# Minibinder variants against a Methylococcaceae DUF7673 protein

Target sequence: MNNPTLARAPVDALLQQLFDFDTERQAATEAGIPALIRLAEVADRDTGQANTVRCFLLGLYNGYHFPFNLVRLRGLDKVLFDDCVAVLTLDARATAKEIHQYLGDGGDRFVRWAQGGAA

Starting binder sequence: GIADLVALAREGKALAEGGEEEGLVAAILIFVKLQKIIDEMPFPDPPEDLSDFPPPQTEERREMYELLNANIELRRAAVEALEAWRASQ

Folding the sequences together gives this model.
């Protein structure tokens, strides 16, 4: 013995911390990746809601250059809103890479979306 | 810096994979400590300049992703080792 902070006594607490971390991350990833794919498909459309989704995703990519006004989410149908929340959860609670890197052609998509607002 | 934290995460992973209870306990404690540090770190800003859009990651941002993923791998190895240890009891 032994450093008391390294003692075996809290093994159950350590187990719980490991499983809580994995459980939250796994749930966020399992919900978030399909939601992102759906949002990316919507973001390519020519609608007002598509514009909101594009801007939301660009803001997750680079909020400095693409600041996003959160109240715009009020204009989304429930399904799109829930997908935005799932993607936000993925990005914030299961952070692993840049948001566009989950998509097969994500770089090209984000370039296209950003240029759609460029003059 | 962040590189030192990445090295610590990888050392923890090796300890978890070593097959000994003491290494597993150390790996779990490393994970918990690193996760607290990561939770308190501001995520580095993306580049302000979009001249190379999509812009390259800054070195600091790249290192931060490396740290996050190293700690995730440490956690995965610790869980696998812990399950194996429990099954052997």
């Amino acid at each position: 013995m032994n450093n008391p902070t390294l003692a075996r006594a809290p093994v159950d607490a350590l187990l719980q911390q490991l499983f809580d971390f994995d459980t939250e991350r796994q749930a966020a990833t399992e919900a978030g990746i399909p939601a992102l794919i759906r949002l990316a498909e919507v973001a390519d459309r020519d609608t007002g809601q598509a514009n909101t989704v594009r801007c939301f995703l660009l803001g997750l990519y680079n909020g400095y250059h693409f600041p996003f006004n959160l109240v715009r989410l009020r204009g989304l149908d429930k399904v799109l809103f829930d997908d935005c929340v799932a993607v936000l959860t993925l990005d914030a609670r299961a952070t692993a890479k840049e948001i566009h890197q989950y998509l097969g052609d994500g770089g090209d998509r984000f370039v296209r979306w950003a240029q759609g607002g460029a003059a | 810096g962040i590189a030192d934290l990445v090295a610590l995460a990888r050392e923890g992973k090796a300890l978890a994979e070593g097959g000994e209870e003491e290494g597993l306990v150390a790996a779990i404690l490393i994970f918990v400590k690193l996760q607290k540090i990561i939770d308190e770190m501001p995520f580095p800003d993306p580049p302000e300049d979009l001249s190379d859009f999509p812009p390259p990651q800054t070195e600091e941002r790249r290192e931060m992703y490396e740290l996050l993923n190293a700690n995730i791998e440490l956690r995965r190895a610790a869980v696998e080792a812990l399950e194996a240890w429990r099954a052997s009891q």

The target is a DUF7673 domain-containing protein from Methylococcaceae, possibly a single domain of it. One target helix presents hydrophobic Leu14, Leu15, Leu18, Phe19 and Phe21 beside charged Asp22 and Arg25, and helices 2 and 3 of the 89-residue binder lie against it. Helix 3 also meets target Thr95 to Glu98, while the long binder loop preceding it runs past target Tyr61 to Phe66.

All structures here, and all gains, losses and ties, are computed estimates rather than measurements. Each mutant is made from and compared with the parent sequence, meaning the best design up to that point.

## 1. F53Q

Versus the parent sequence, F53Q is predicted to bind far better. Phe53, in the binder loop, rests against target Tyr61, Phe66, Phe110, Val111 and Ala114, whereas glutamine only grazes Val111. Binder Pro56 replaces Pro55 against target Tyr61.

Losing aromatic packing is usually costly, so the contacts do not readily explain the gain; perhaps the loop settles better without the ring. F53Q is carried forward.

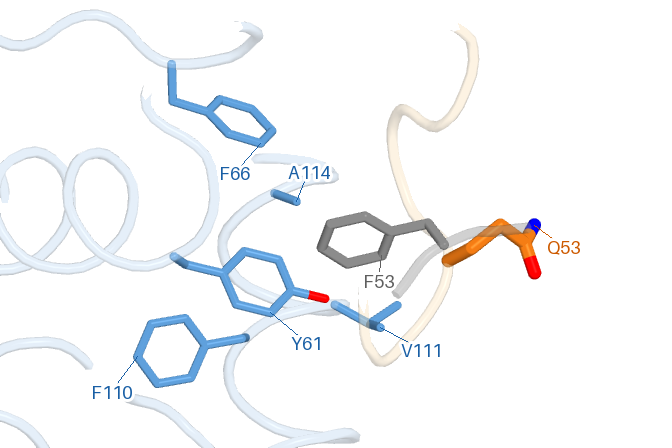
F53Q, with the old side chain gray, the new one orange, and target Tyr61, Phe66, Phe110, Val111 and Ala114 blue. These views use one predicted model apiece and draw its polar contacts as dashes; the text goes by what most predictions agree on, which may be fewer bonds.

## 2. P46S+R76L+R86L

With P46S+R76L+R86L, predicted affinity stays about where it was. Loop residue 46 loses its packing against target Asn62 and Tyr64. In helix 3, Leu76 gives up a salt bridge to target Asp22, and Leu86 leaves target Phe19. These contacts appear dispensable, at least in this combination. The parent sequence is unchanged.

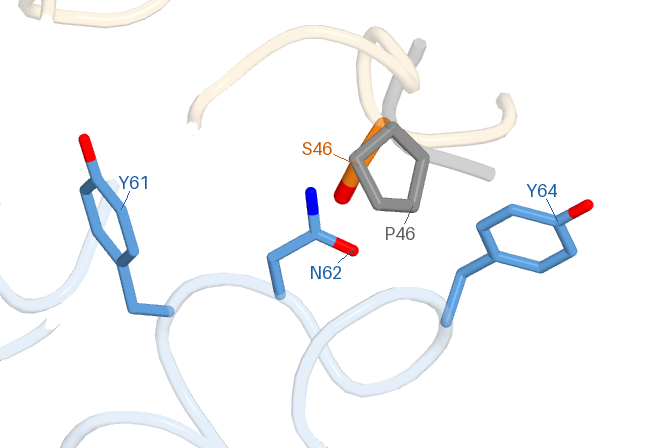
P46S beside target Tyr61, Asn62 and Tyr64.

## 3. P46Y

The P46Y mutant is expected to lose a great deal of affinity. Tyrosine keeps the loop's contacts with target Asn62 and Tyr64 and adds a hydrogen bond to the backbone of Tyr61, but the binder shifts on the target. Since serine is tolerated in mutant 2, the likely problem is the bulk of the ring.

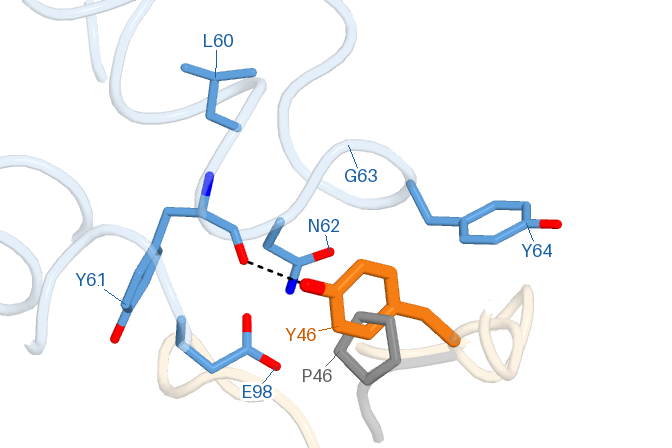
P46Y with target Leu60 to Tyr64 and Glu98.

## 4. F31G

Compared with the parent sequence, F31G is predicted to bind worse. Phe31 in helix 2 lies against target Leu18 and Phe21, while glycine scarcely reaches Leu18. Removing the ring probably leaves this hydrophobic patch underfilled, and glycine may also loosen the helix.

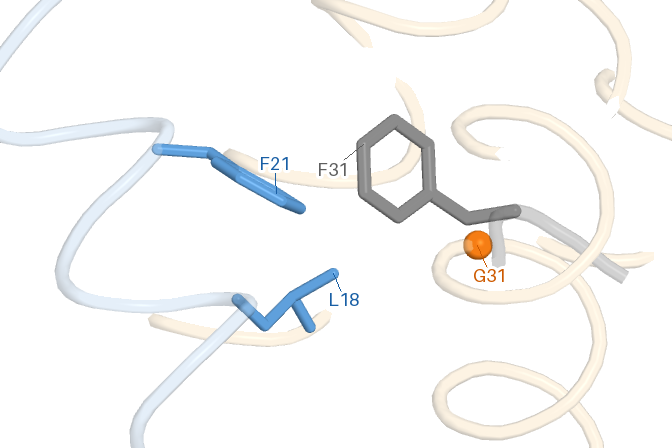
F31G opposite target Leu18 and Phe21.

## 5. F43T

With F43T, computed affinity falls sharply. Loop residue Phe43 only brushes target Thr95, and threonine makes no lasting contact. So small a change at the interface does not explain the loss; the ring may instead support the binder's own structure.

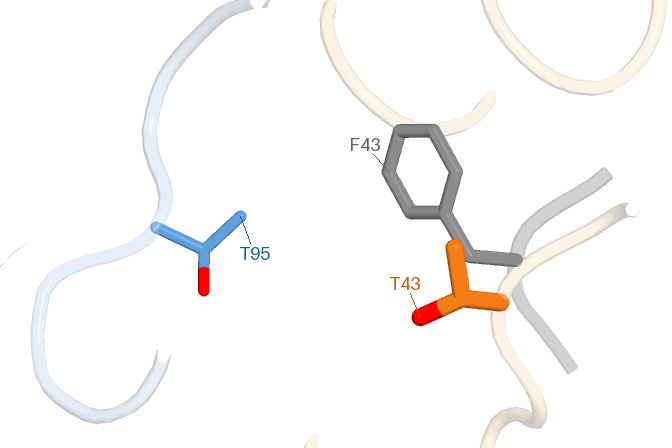
F43T near target Thr95.

## 6. I28P+F43L+W85Y

The I28P+F43L+W85Y mutant is predicted to lose much of its affinity. Pro28 still meets target Leu14 and Leu18, and Leu43 still grazes target Thr95. Tyr85 in helix 3 adds a hydrogen bond to the target Leu6 backbone and contact with Val11, and the binder shifts position. Proline could distort helix 2, but the effects of the edits cannot be separated.

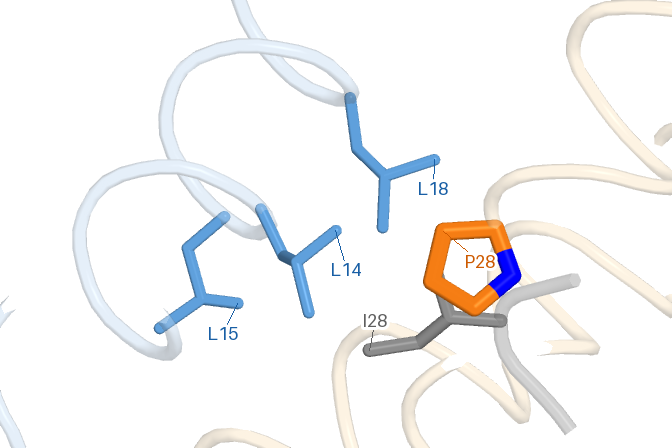
I28P facing target Leu14, Leu15 and Leu18.

## 7. L24F+L50Q+P54L

Against the parent sequence, L24F+L50Q+P54L is modelled as binding far worse. Residue 24 in helix 2 loses target Leu6. In the loop, Gln50 trades faint contacts with target Asn62 and His65 for one with Tyr61, while Leu54 keeps target Gly107 and adds Val111. Replacing proline may slacken the loop, though no single edit can be blamed.

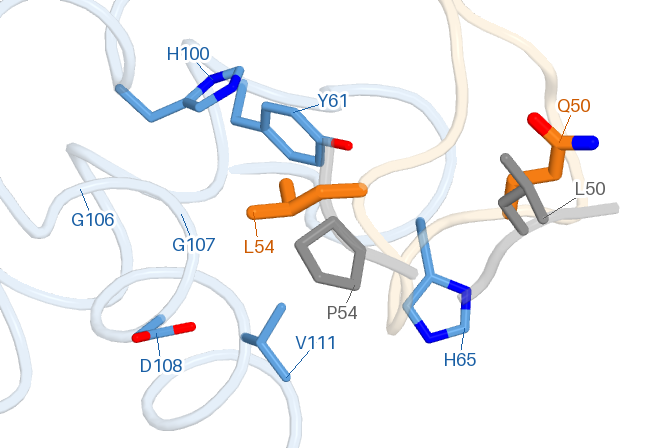
P54L and L50Q with target residues including Tyr61, His65, Gly107 and Val111.

## 8. E48I

With E48I, predicted affinity drops steeply. Loop residue Glu48 hydrogen-bonds to target Tyr64 and, through its backbone, to His65. Isoleucine touches both residues but makes neither bond, suggesting that hydrophobic contact is a poor substitute for polar anchoring here.

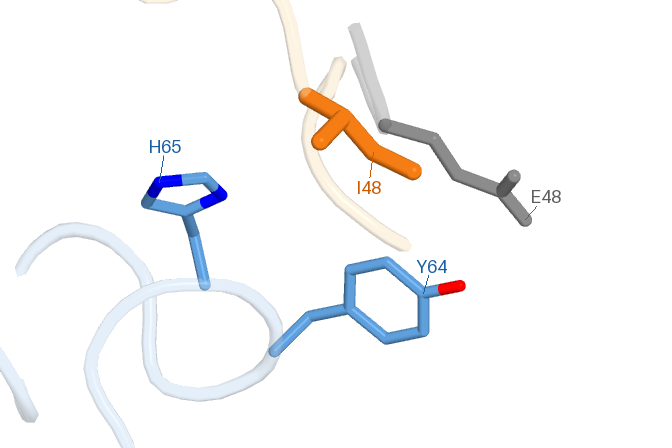
E48I beside target Tyr64 and His65.

## 9. L24F+F31V+E83S

The L24F+F31V+E83S mutant is expected to suffer a large loss of affinity. Phe24 keeps target Leu6 this time. Val31 loses target Phe21 and hardly reaches Leu18, and Ser83 in helix 3 has only a weak hold on target Phe19. The lost packing at position 31 echoes F31G, although the other edits may contribute.

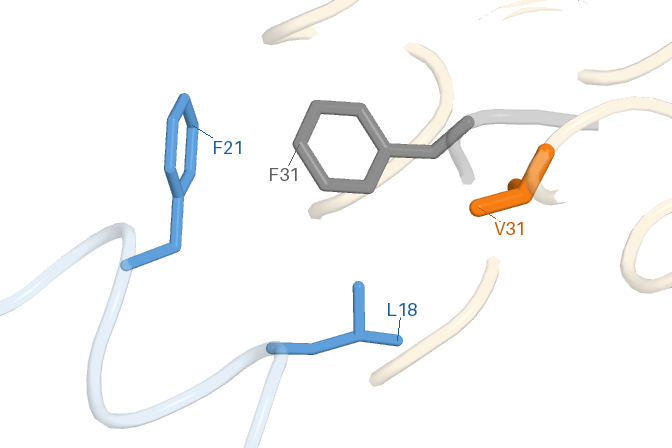
F31V opposite target Leu18 and Phe21.

## 10. V79I

Versus the parent sequence, V79I is predicted to bind far worse. Val79 in helix 3 sits against target Leu18, Phe19 and Asp22, and isoleucine retains only the first two. Binder Pro54 and Pro56 also lose contacts. The extra carbon may be too much for a snug site, disturbing the fit farther away.

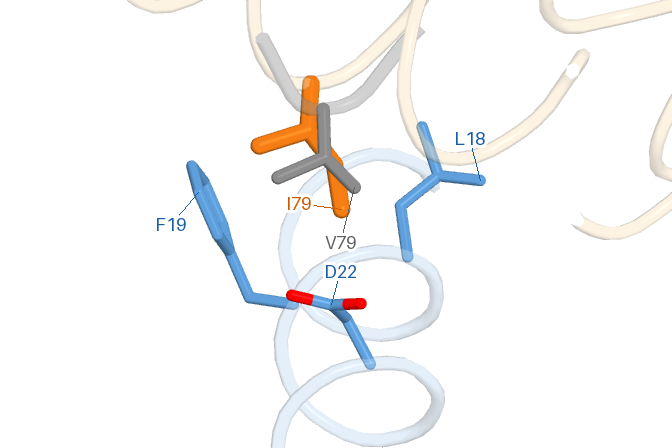
V79I among target Leu18, Phe19 and Asp22.

## 11. I28M

With I28M, modelled affinity falls a long way. Both side chains reach from helix 2 to target Leu14 and Leu18, so the local contacts offer no explanation. Branched isoleucine may fit those leucines more firmly than long, flexible methionine.

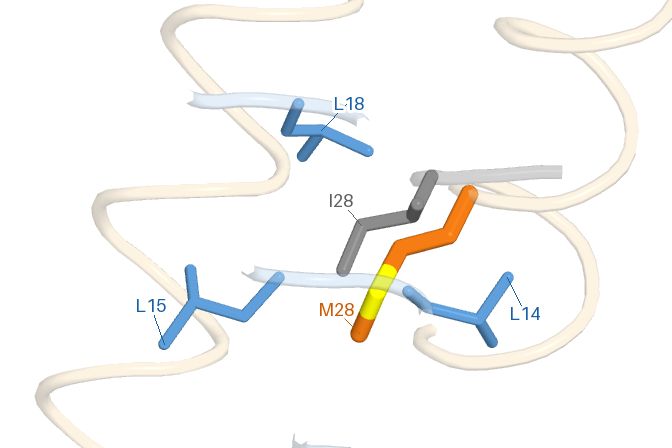
I28M facing target Leu14, Leu15 and Leu18.

## 12. V25Y+L68S+N69L

The V25Y+L68S+N69L mutant is predicted to have far lower affinity, and it cannot be placed reliably on the target. In the parent sequence, Val25 in helix 2 meets target Pro4 and Leu6. In helix 3, Leu68 covers target Thr95 and Asn69 hydrogen-bonds to the target Ala96 backbone. A leucine side chain cannot make that bond, but the new contacts are unknown and any of the edits could be responsible.

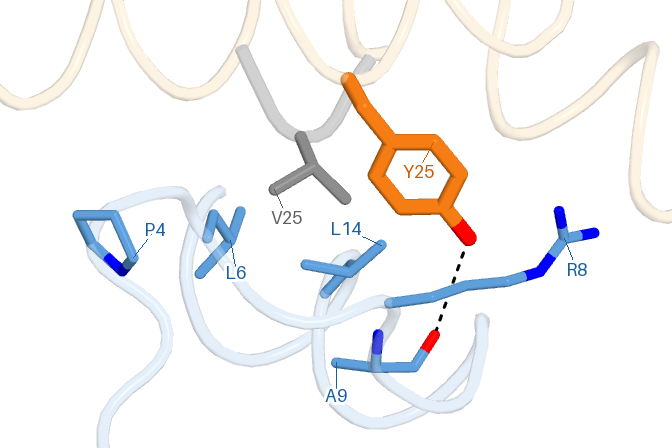
V25Y with target Pro4, Leu6, Arg8, Ala9 and Leu14.

## 13. L82A

Relative to the parent sequence, L82A is predicted to bind better. Leu82 in helix 3 touches target Leu15 and Phe19, while alanine keeps only Phe19. Binder Glu21 leaves target Thr5 and Leu6, and the binder loop gains contacts with target Tyr61, Gly107 and Val111. A small, helix-favoring residue may let the binder seat more comfortably. L82A joins F53Q in the parent sequence.

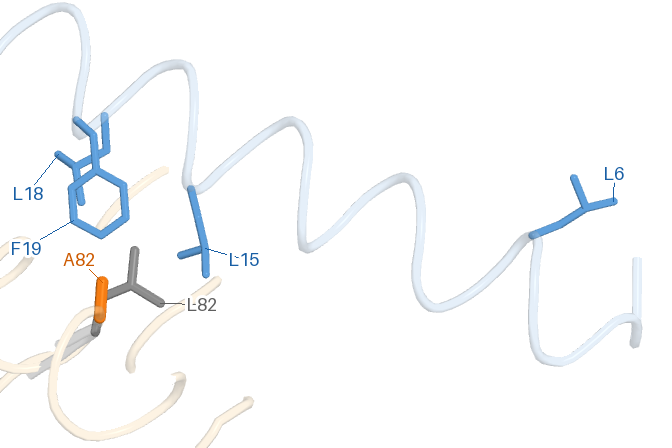
L82A with target Leu6, Leu15, Leu18 and Phe19.

## 14. E48L+R75Y+R76N

With E48L+R75Y+R76N, computed affinity falls heavily. Leu48 loses the loop's backbone hydrogen bond to target His65. In helix 3, both salt bridges to target Asp22 disappear: Tyr75 lies against target Leu18 and Asp22, and Asn76 makes no stable contact. Lost charge pairing is a plausible cost, but E48I shows that an edit at position 48 alone can be very damaging.

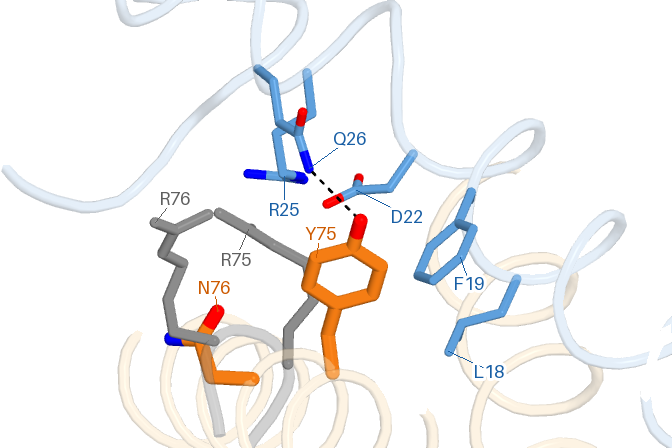
R75Y and R76N with target Leu18, Phe19, Asp22, Arg25 and Gln26.

## 15. L68I

The L68I mutant is expected to keep roughly the affinity of the parent sequence. Either isomer in helix 3 covers target Thr95, so this spot seems to accept both hydrophobic shapes. The parent sequence is unchanged.

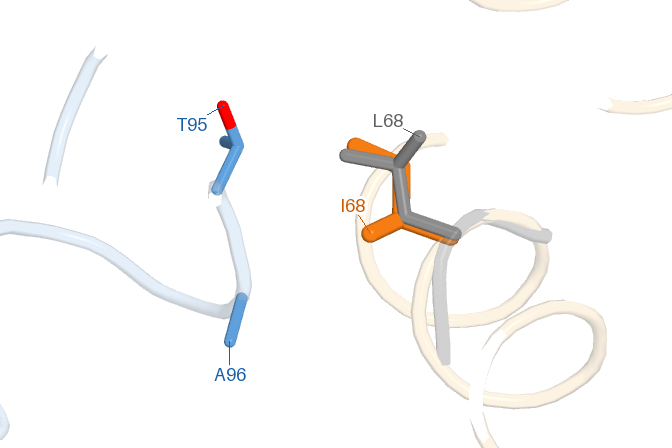
L68I beside target Thr95 and Ala96.

## 16. P55E

Versus the parent sequence, P55E is predicted to bind about equally well. Loop residue Pro55 touches target Tyr61, His100, Gly107 and Val111, and glutamate exchanges this packing for a hydrogen bond to His100. The polar contact may offset what is lost. The edit is not carried forward.

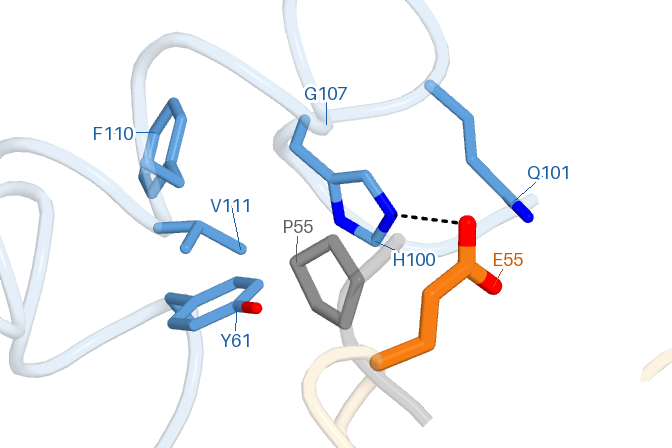
P55E with target residues including Tyr61, His100, Gly107 and Val111.

## 17. V32F+P55D+L68I

With V32F+P55D+L68I, predicted affinity rises. Val32 in helix 2 hardly reaches target Gln17, whereas phenylalanine spreads across Gln17, Leu18 and Phe21. Asp55 only skims target Tyr61 and His100, and Ile68 stays on target Thr95. Binder Glu48 gains a hydrogen bond to target Tyr64, as does the binder Pro54 backbone to target Tyr61.

Fuller hydrophobic coverage by Phe32 is a plausible reason, given the neutral L68I and P55E mutants, but V32F is never tested alone. All three edits are kept.

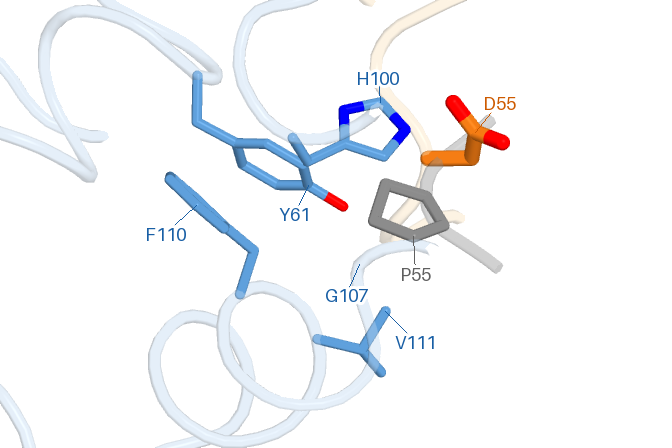
P55D with target Tyr61, His100, Gly107, Phe110 and Val111.

## Best design

Mutant 17, carrying V32F+F53Q+P55D+L68I+L82A, ranks highest. It is predicted to bind far better than the starting binder, and its interface is modelled with confidence.

Final sequence: GIADLVALAREGKALAEGGEEEGLVAAILIFFKLQKIIDEMPFPDPPEDLSDQPDPQTEERREMYELINANIELRRAAVEAAEAWRASQ

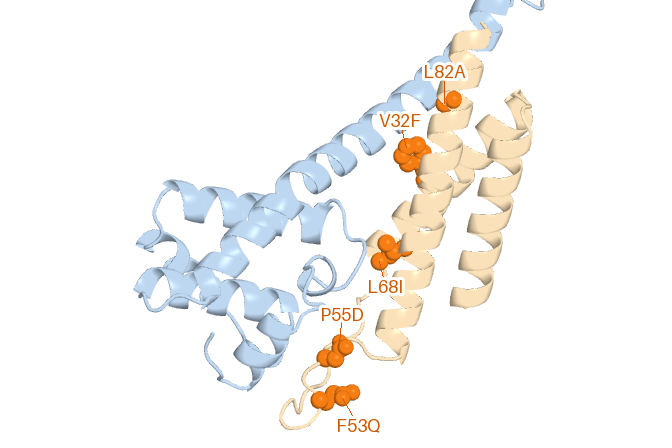
The final complex, with the target pale blue, the binder pale orange and side chains that differ from the start as orange spheres.

## What this target wants from a binder

The predictions favor closely fitted hydrophobic side chains around target Leu18, supplied by binder Ile28, Phe31 and Val79 and joined by Phe32 in the best design. Size and shape appear to matter: methionine at 28, glycine at 31 and isoleucine at 79 are all disfavored, while alanine is preferred to leucine at 82.

Polar anchors flank this patch. The favored design keeps binder Glu48 on target Tyr64 and His65, and binder Arg75 on target Asp22. It also keeps binder Asn69 on the target Ala96 backbone, and binder Arg61 and Tyr65 on target Glu98, although of these anchors only Glu48 is edited alone.

In the binder loop, the predictions favor glutamine over phenylalanine at 53 and retaining Phe43. Position 55 accepts proline or an acidic residue, and helix position 68 accepts leucine or isoleucine. They argue against a bulky ring at 46 or a hydrophobic replacement at 48, even where the new side chain still touches the target.